The target is an anti-sigma factor antagonist from Blautia.

Target sequence: MCLSIFKHILSGREKMSLKIEKKNEGTKDTVFLTGRLDTTTASELDTFAEKELINTQELVLDFTGLEYISSAGLRVILKMQKLMNVKGTMKLIHVSDIIQDVFDITGFADILSIE

Starting antibody Fv (heavy chain H: and light chain L:, each numbered sequentially): VH: QVQLVQSGAEVKKPGSSVKVSCKASGYNFTLSETSWVRQAPGQGLEYLGYIWPIIEEINYNEKFKGRVTITADKSTSTAYMELSSLRSEDTAVYYCARDNLKTGADFGFDVWGQGTMVTVSS VL: DVVMTQSPLSLPVTLGQPASISCRSSQSLVTGNGNTLLNWFQQRPGQSPRRLIYKVSNRASGVPDRFSGSGSGTDFTLKISRVEAEDVGVYYCMQSRQYPLTFGQGTKLEIK

In silico complex, binder last:
């Protein structure tokens, strides 16, 4: 009984996930990021960009729901920015103060277009 | 001041390898691409490849694939280019250059090292 | 690979006269956002290359306004409105649209 309840609590402890949603308007794609962009989820965004943003010329990344970003997540964002510098444009919107501070401290604000 | 300082001239025998260093200062080395370009005496410029340290991305000109290795040491802000199986045709000045990736960017080599003469002779 | 072709390869010019260097790419250098990724470099005797022009027509910092770039798509021109003695050297175009980055053969500018 006690072990069963404890096991349920442990098995119910899901790691934070990343939800990626896209709104397409011709060659413009708005991508909504919700949750955590970390070591375990960064590859999901990387794969999404490779498969779902092939024809994108104007990319908007909406950070409204993004609670956390790790160094692995930052590397994917920079990779996307480099790709979009050739294909078209990319900008980040609704970046929280905490994530903005990370961008400022790391120097990534010099590379990223943030509103 | 933004600067790229390269290692000194080298004389090598055919079949050996050479490793040229390029130390960056005055900017965030890990956020910029460092590229390698060579110039044989009296000849034009030839692109070898780049490294982008922040994501550890490396790309080689396929002409040199298998012979060129490009690396970086983030802790010393230094890029390296190693060319193996040297031939007399590899005699050239080897340059490193920065490719600035800022938003709205001017793509292109805005800062160059002083060059490293590599002479391959028997 | 994108082939970059310059002409002329040798350009003797009388001091004070204009000079013009042509560069042609084998493919369009236009990106999806409308930029055209064509650069011009100057290499003075015994020196490293120096960037003169980026994105066809934008002068790099410290480059005199007698240097200008123009062109579109695949055809590009570097002009020097009034050649000075310090302009002696070799001029290269370079495309940065796709890897590997490629240079023209170079144009050697000399004073007659």
């Amino acid at each position: 009984m006690c072990l069963s309840i404890f096991k349920h609590i442990l098995s119910g402890r899901e790691k934070m996930s990343l939800k990626i949603e896209k709104k397409n308007e011709g060659t413009k794609d708005t991508v909504f990021l919700t949750g955590r962009l970390d070591t375990t989820t960064a590859s999901e965004l990387d794969t999404f960009a490779e498969k779902e943003l092939i024809n994108t010329q104007e990319l908007v990344l909406d950070f409204t729901g993004l609670e956390y970003i790790s160094s692995a997540g930052l590397r994917v964002i920079l990779k996307m920015q480099k790709l979009m510098n050739v294909k078209g444009t990319m900008k980040l919107i609704h970046v929280s103060d905490i994530i903005q501070d990370v961008f400022d401290i790391t120097g990534f604000a010099d590379i990223l277009s943030i509103e | 001041q933004v600067q790229l300082v390269q290692s000194g001239a080298e004389v090598k025998k055919p079949g050996s390898s050479v490793k040229v260093s390029c130390k960056a200062s005055g900017y965030n080395f890990t956020l910029s691409e460092t590229s390698w370009v060579r110039q044989a005496p009296g000849q034009g410029l030839e692109y070898l490849g780049y490294i982008w340290p922040i994501i550890e991305e490396i790309n080689y000109n396929e002409k040199f694939k298998g012979r060129v290795t490009i690396t970086a040491d983030k802790s010393t802000s230094t890029a390296y280019m190693e060319l193996s199986s040297l031939r007399s045709e590899d005699t050239a000045v080897y340059y490193c250059a920065r490719d600035n990736l800022k938003t709205g960017a001017d793509f292109g080599f805005d800062v160059w090292g002083q060059g490293t003469m590599v002479t391959v002779s028997s | 690979d994108v082939v970059m072709t310059q002409s002329p390869l040798s350009l003797p010019v009388t001091l004070g006269q204009p000079a013009s260097i042509s560069c042609r790419s084998s493919q369009s250098l236009v990106t999806g956002n409308g930029n055209t990724l064509l650069n011009w470099f100057q290499q003075r005797p015994g020196q490293s290359p120096r960037r003169l022009i980026y994105k066809v027509s934008n002068r790099a910092s410290g480059v005199p306004d007698r240097f200008s770039g123009s062109g579109s798509g695949t055809d590009f021109t570097l002009k020097i409105s009034r050649v000075e003695a310090e302009d002696v050297g070799v001029y290269y175009c370079m495309q940065s649209r796709q890897y590997p980055l490629t240079f023209g053969q170079g144009t050697k500018l000399e004073i007659k």

Every structure and every effect on binding described here comes from computation, not from experiment.

## Mutant 1: CDR-L1

Q: Is the L:Thr31Asn, L:Gly32Lys mutant predicted to be a stronger binder than the starting design?

A: No, weaker. Neither antibody can be placed reliably on the target, so contacts cannot tell us why. The starting design remains the running best.

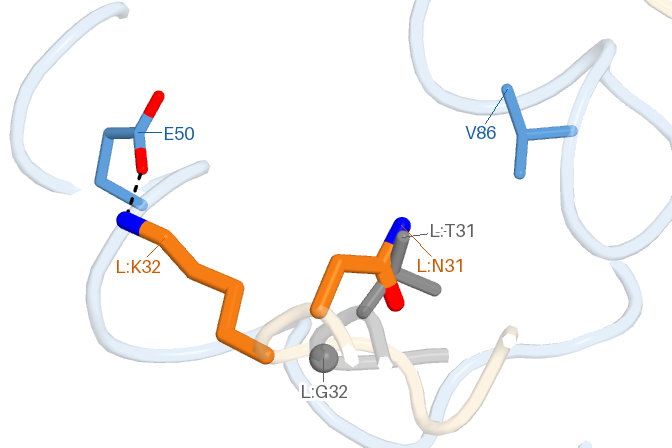
L:Thr31Asn and L:Gly32Lys near target Glu50 and Val86, with the old binder laid onto the new pose, old side chains gray, new ones orange and target residues blue. Dashes in these pictures mark polar contacts in a single prediction; some don't hold up in repeat predictions, and the text doesn't count them.

## Mutant 2: CDR-H1

Q: Is the H:Glu33Tyr mutant expected to bind the target more tightly than the running best?

A: No; predicted binding is weaker. An aromatic ring replaces a negative charge, but both poses are too uncertain to interpret.

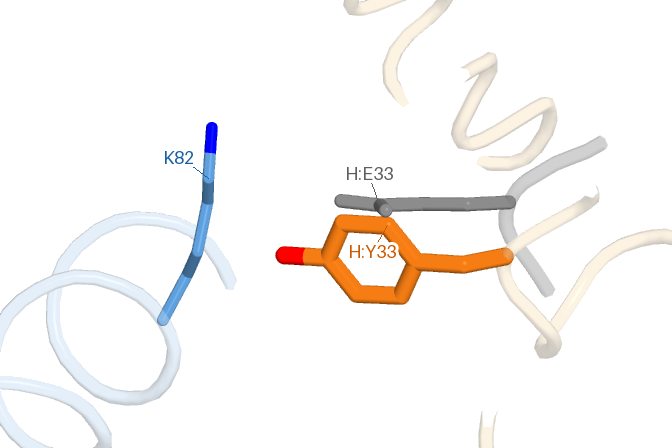
H:Glu33Tyr with target Lys82.

## Mutant 3: CDR-L3

Q: Is modelled binding impaired by L:Arg97Lys?

A: Not at all; it's enhanced, and this becomes the running best. A credible pose now emerges, in which the smaller, still positive lysine just grazes target Val86. So faint a contact hardly explains the gain.

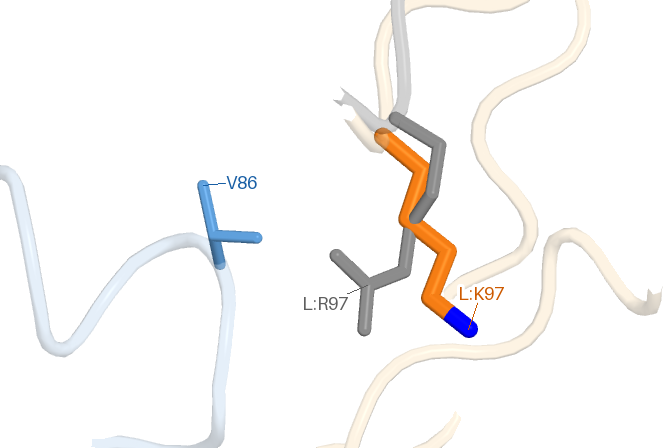
L:Arg97Lys with target Val86.

## Mutant 4: CDR-H2

Q: Does H:Ile54Val give a stronger predicted binder than the running best?

A: Yes, stronger, and we keep it. Like isoleucine, valine rests against target Leu78 and Phe108, although the hydrogen bond from this position's backbone to target Arg75 is lost. Next door, H:Ile55 gains contact with Leu78. Trimming one carbon may let the loop settle better on this hydrophobic, helical patch.

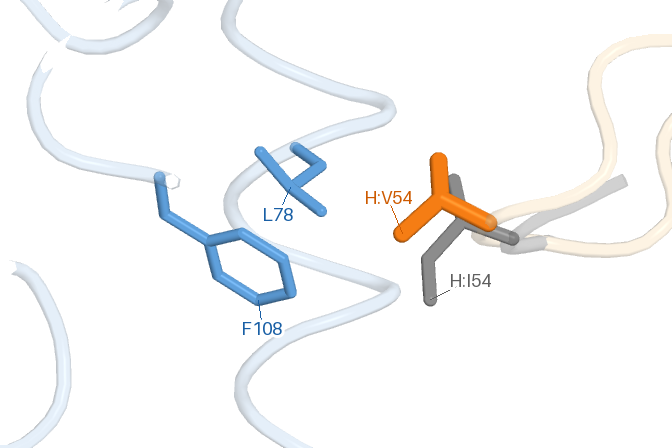
H:Ile54Val with target Leu78 and Phe108.

## Mutant 5: CDR-H3

Q: With H:Thr103Ser and H:Phe107Arg, does the antibody bind more tightly in the model?

A: Yes, it does, and both mutations carry forward. Serine retains threonine's backbone-to-backbone hydrogen bond with target Asp110 and adds packing against Ile111. Arginine reaches target Val86, whereas phenylalanine had no lasting contact. Either mutation, or both, could be responsible.

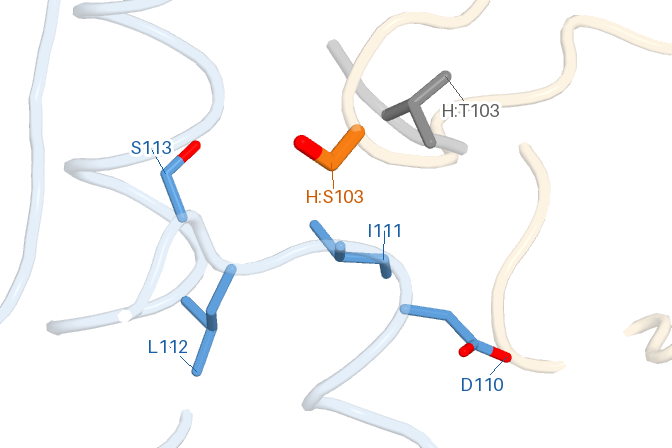
H:Thr103Ser with target Asp110, Ile111, Leu112 and Ser113.

## Mutant 6: CDR-H3

Q: Is predicted binding impaired by H:Leu101Asp?

A: Yes, impaired. Leucine brushes target Lys82 and Ile111. You might expect aspartate to pair with that lysine, but it finds no stable partner, and the backbone bond between H:Ser103 and target Asp110 disappears. Perhaps the mutation disturbs the loop's shape.

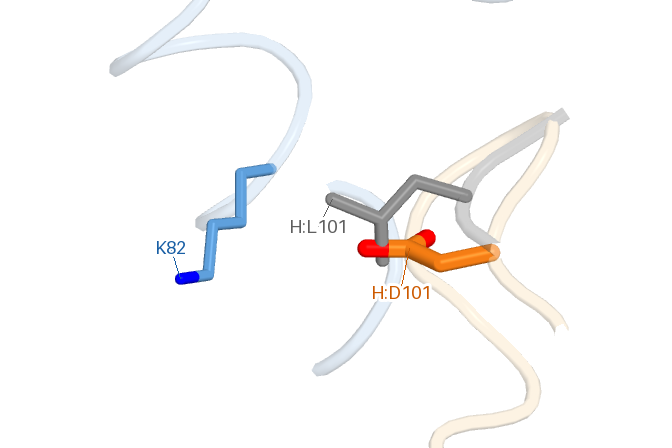
H:Leu101Asp with target Lys82.

## Mutant 7: CDR-H1

Q: Is the H:Asn28Arg, H:Glu33Asp mutant computed to be a stronger binder than the running best?

A: Yes, stronger, and it takes over. Asparagine made no consistent contact, while the longer arginine hydrogen-bonds to the backbone of target Thr106. Aspartate preserves glutamate's salt bridge to target Lys82 on a shorter side chain, and H:Leu101 now packs against that lysine. Both mutations could plausibly help, but we cannot divide the credit.

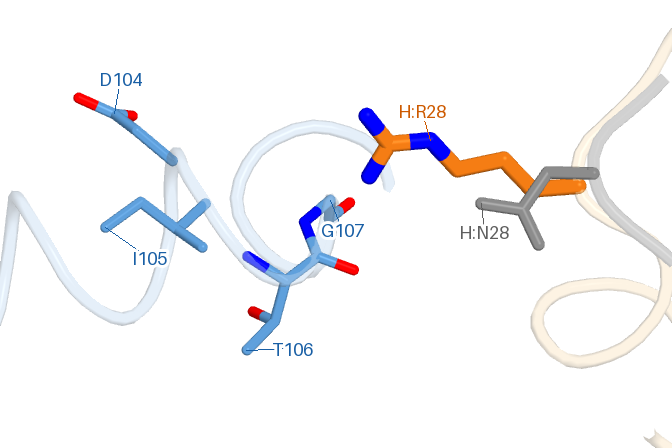
H:Asn28Arg with target Asp104, Ile105, Thr106 and Gly107.

## Mutant 8: CDR-H1

Q: Is the H:Ser32Tyr mutant predicted to hold the target more tightly?

A: No; modelled binding is weaker. Neither side chain engages the target steadily, yet H:Ser103 loses its backbone bond to target Asp110. The bulky ring may act indirectly, by nudging CDR-H3.

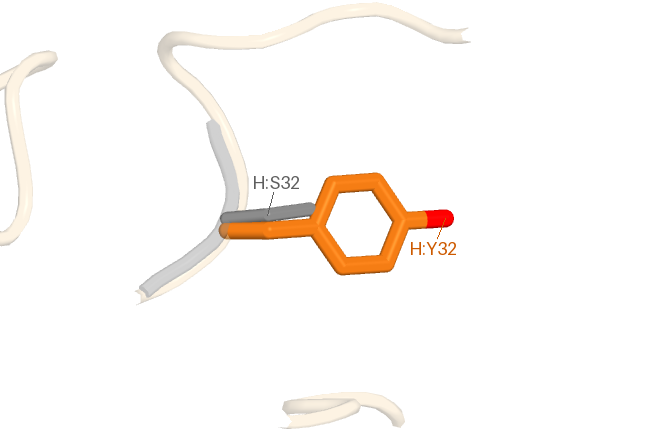
H:Ser32Tyr, with no target residue close enough to draw.

## Mutant 9: CDR-H3

Q: Does H:Ala105Asp impair computed binding?

A: Yes, it does. A methyl side chain gives way to a charged one, but neither stays in touch with the target, so the contacts leave this loss unexplained.

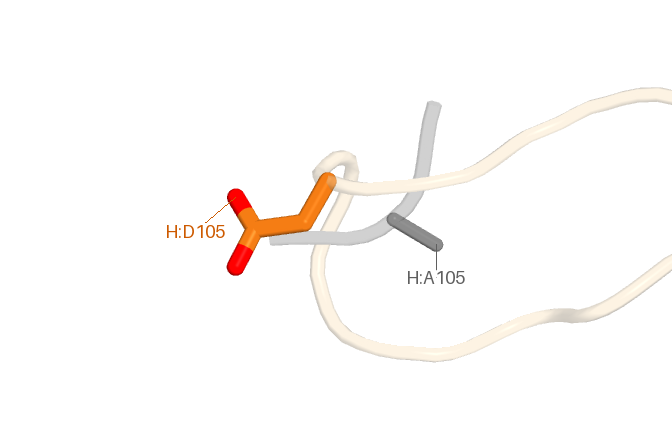
H:Ala105Asp, with no target residue near enough to show.

## Mutant 10: CDR-H3

Q: Is the H:Leu101Ile mutant expected to be a stronger binder than the running best?

A: No, weaker. Isoleucine lies against target Lys82 as leucine does, and its backbone even adds a hydrogen bond to Asn85. However, the bond between H:Ser103 and target Asp110 is lost again. Isoleucine branches closer to the backbone, which may favor a less suitable loop shape.

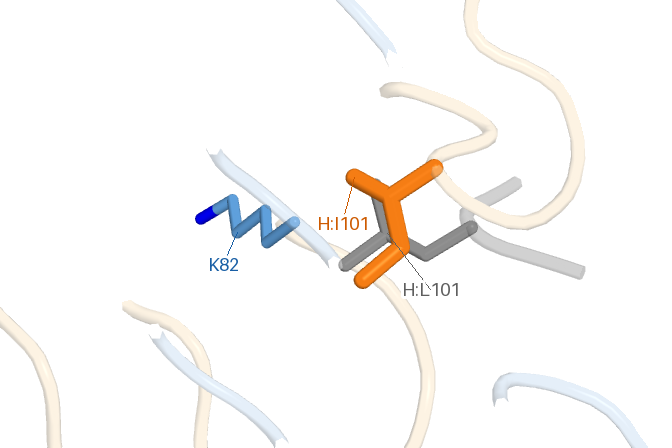
H:Leu101Ile with target Lys82.

## Mutant 11: CDR-H3

Q: Does the H:Lys102Trp mutant bind more tightly in the model?

A: No; predicted binding is far weaker. Lysine only skims target Asp110. Tryptophan packs against target Ile111, and H:Arg28 gains a salt bridge to Asp110. But H:Leu31 leaves target Gly107, H:Tyr50 loses its hydrogen bond to target Lys82, and H:Ile55 parts from target Leu78. Making room for the large ring seems to shift the wider interface.

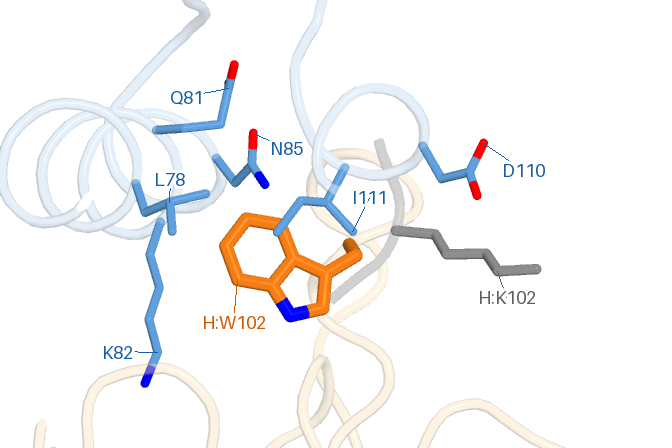
H:Lys102Trp with target Leu78, Gln81, Lys82, Asn85, Asp110 and Ile111.

## Mutant 12: CDR-H1

Q: Is predicted binding impaired by H:Leu31Ile?

A: Yes, severely. Leucine sits against target Gly107, Phe108 and Ile111; isoleucine keeps the latter two but trades Gly107 for Asp110. H:Arg28 picks up the Gly107 contact, while H:Ile55 loses target Leu78. Since the two side chains are isomers, shape is the likely cause.

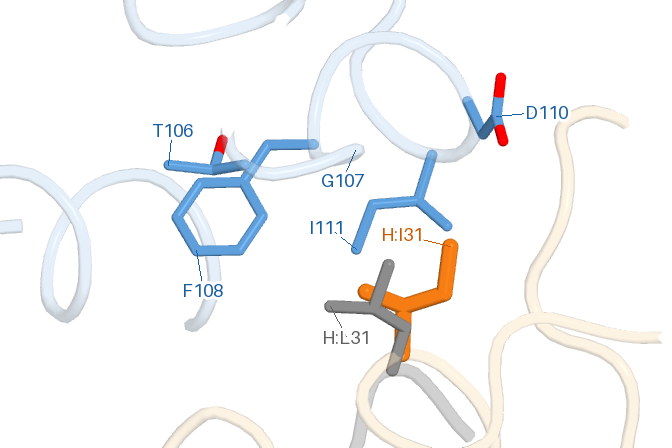
H:Leu31Ile with target Thr106, Gly107, Phe108, Asp110 and Ile111.

## Mutant 13: CDR-H2 and CDR-H3

Q: Do H:Glu57Asp and H:Leu101Ile together give a stronger predicted binder?

A: No, weaker. Aspartate keeps the salt bridge to target Lys82, and isoleucine keeps the packing against it. H:Tyr50, H:Trp52 and L:Asn33 gain packing with target Lys82, Ile111 and Thr89, respectively. In exchange, H:Val54 loses target Leu78, L:Thr31 loses its packing on target Val86, and H:Ser103 loses its bond to target Asp110. Because H:Leu101Ile is unfavorable alone, we cannot judge H:Glu57Asp separately.

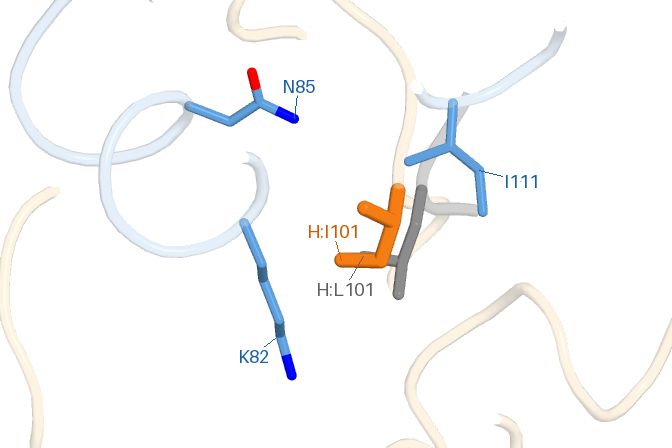
H:Leu101Ile with target Lys82, Asn85 and Ile111.

## Mutant 14: CDR-H3 and CDR-L3

Q: Is the H:Leu101Ile, L:Tyr99Gln mutant expected to bind more tightly than the running best?

A: No; computed binding is weaker. Neither L:Tyr99 nor its replacement makes lasting contact. Isoleucine behaves as it does alone, keeping target Lys82 and adding a backbone bond to Asn85. Once more H:Ser103 loses its bond to target Asp110, and H:Tyr50 also loses its bond to Lys82. These losses probably outweigh the addition.

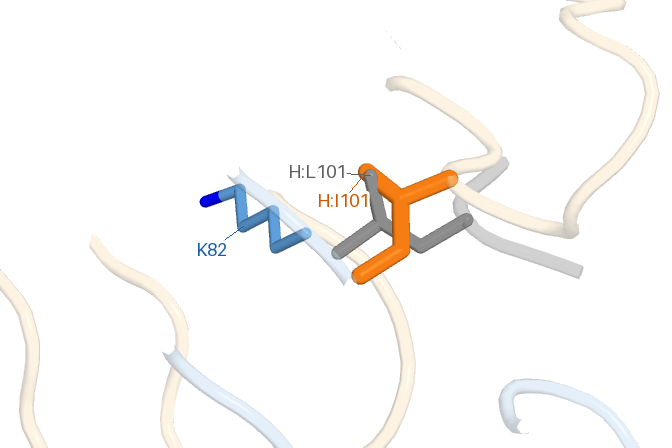
H:Leu101Ile beside target Lys82.

## What the target wants

The best design overall is mutant 7, carrying H:Asn28Arg, H:Glu33Asp, H:Ile54Val, H:Thr103Ser, H:Phe107Arg and L:Arg97Lys. It is predicted to bind far better than the start, through a confidently modelled interface.

Final sequence: VH: QVQLVQSGAEVKKPGSSVKVSCKASGYRFTLSDTSWVRQAPGQGLEYLGYIWPVIEEINYNEKFKGRVTITADKSTSTAYMELSSLRSEDTAVYYCARDNLKSGADRGFDVWGQGTMVTVSS VL: DVVMTQSPLSLPVTLGQPASISCRSSQSLVTGNGNTLLNWFQQRPGQSPRRLIYKVSNRASGVPDRFSGSGSGTDFTLKISRVEAEDVGVYYCMQSKQYPLTFGQGTKLEIK

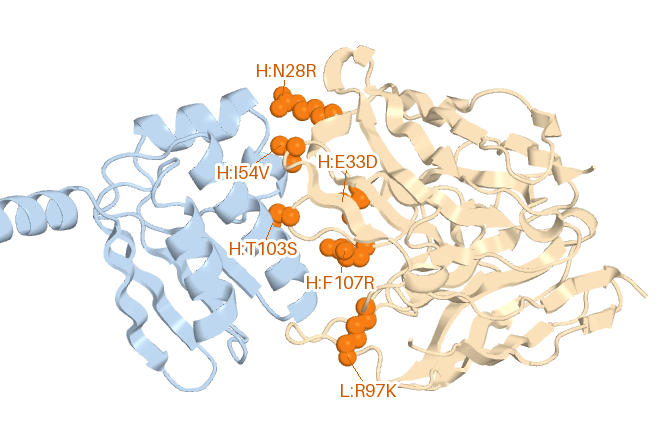
The whole final complex, with the target pale blue, the binder pale orange and side chains that differ from the start as orange spheres.

The predictions favor a binder that surrounds target Lys82: acids at H:Asp33 and H:Glu57 for salt bridges, H:Tyr50 for a hydrogen bond, and H:Trp52 and H:Leu101 for nonpolar packing.

They also favor closely fitted hydrophobic side chains on the target's helices. H:Leu31 covers Phe108, Ile111 and the adjoining Gly107; the compact H:Val54 meets Leu78 and Phe108; and H:Ile55 lies along Arg75, Leu78 and Lys79.

Hydrogen bonds complete the site. The long H:Arg28 reaches the backbone of target Thr106, and the small H:Ser103 bonds to target Asp110 and Ser113. L:Thr31, L:Gly32 and L:Asn33 bond to the target's backbone from Asn85 to Gly88, with L:Leu37 against Val86.

The predictions disfavor isoleucine in place of H:Leu31 or H:Leu101, large aromatics at H:Ser32, H:Asp33 (tried when it was glutamate) or H:Lys102, and aspartate at H:Leu101 or H:Ala105. Weigh each new contact against what it displaces: several setbacks coincide with losing the backbone bond from H:Ser103 to target Asp110, and both of the largest separate H:Ile55 from target Leu78.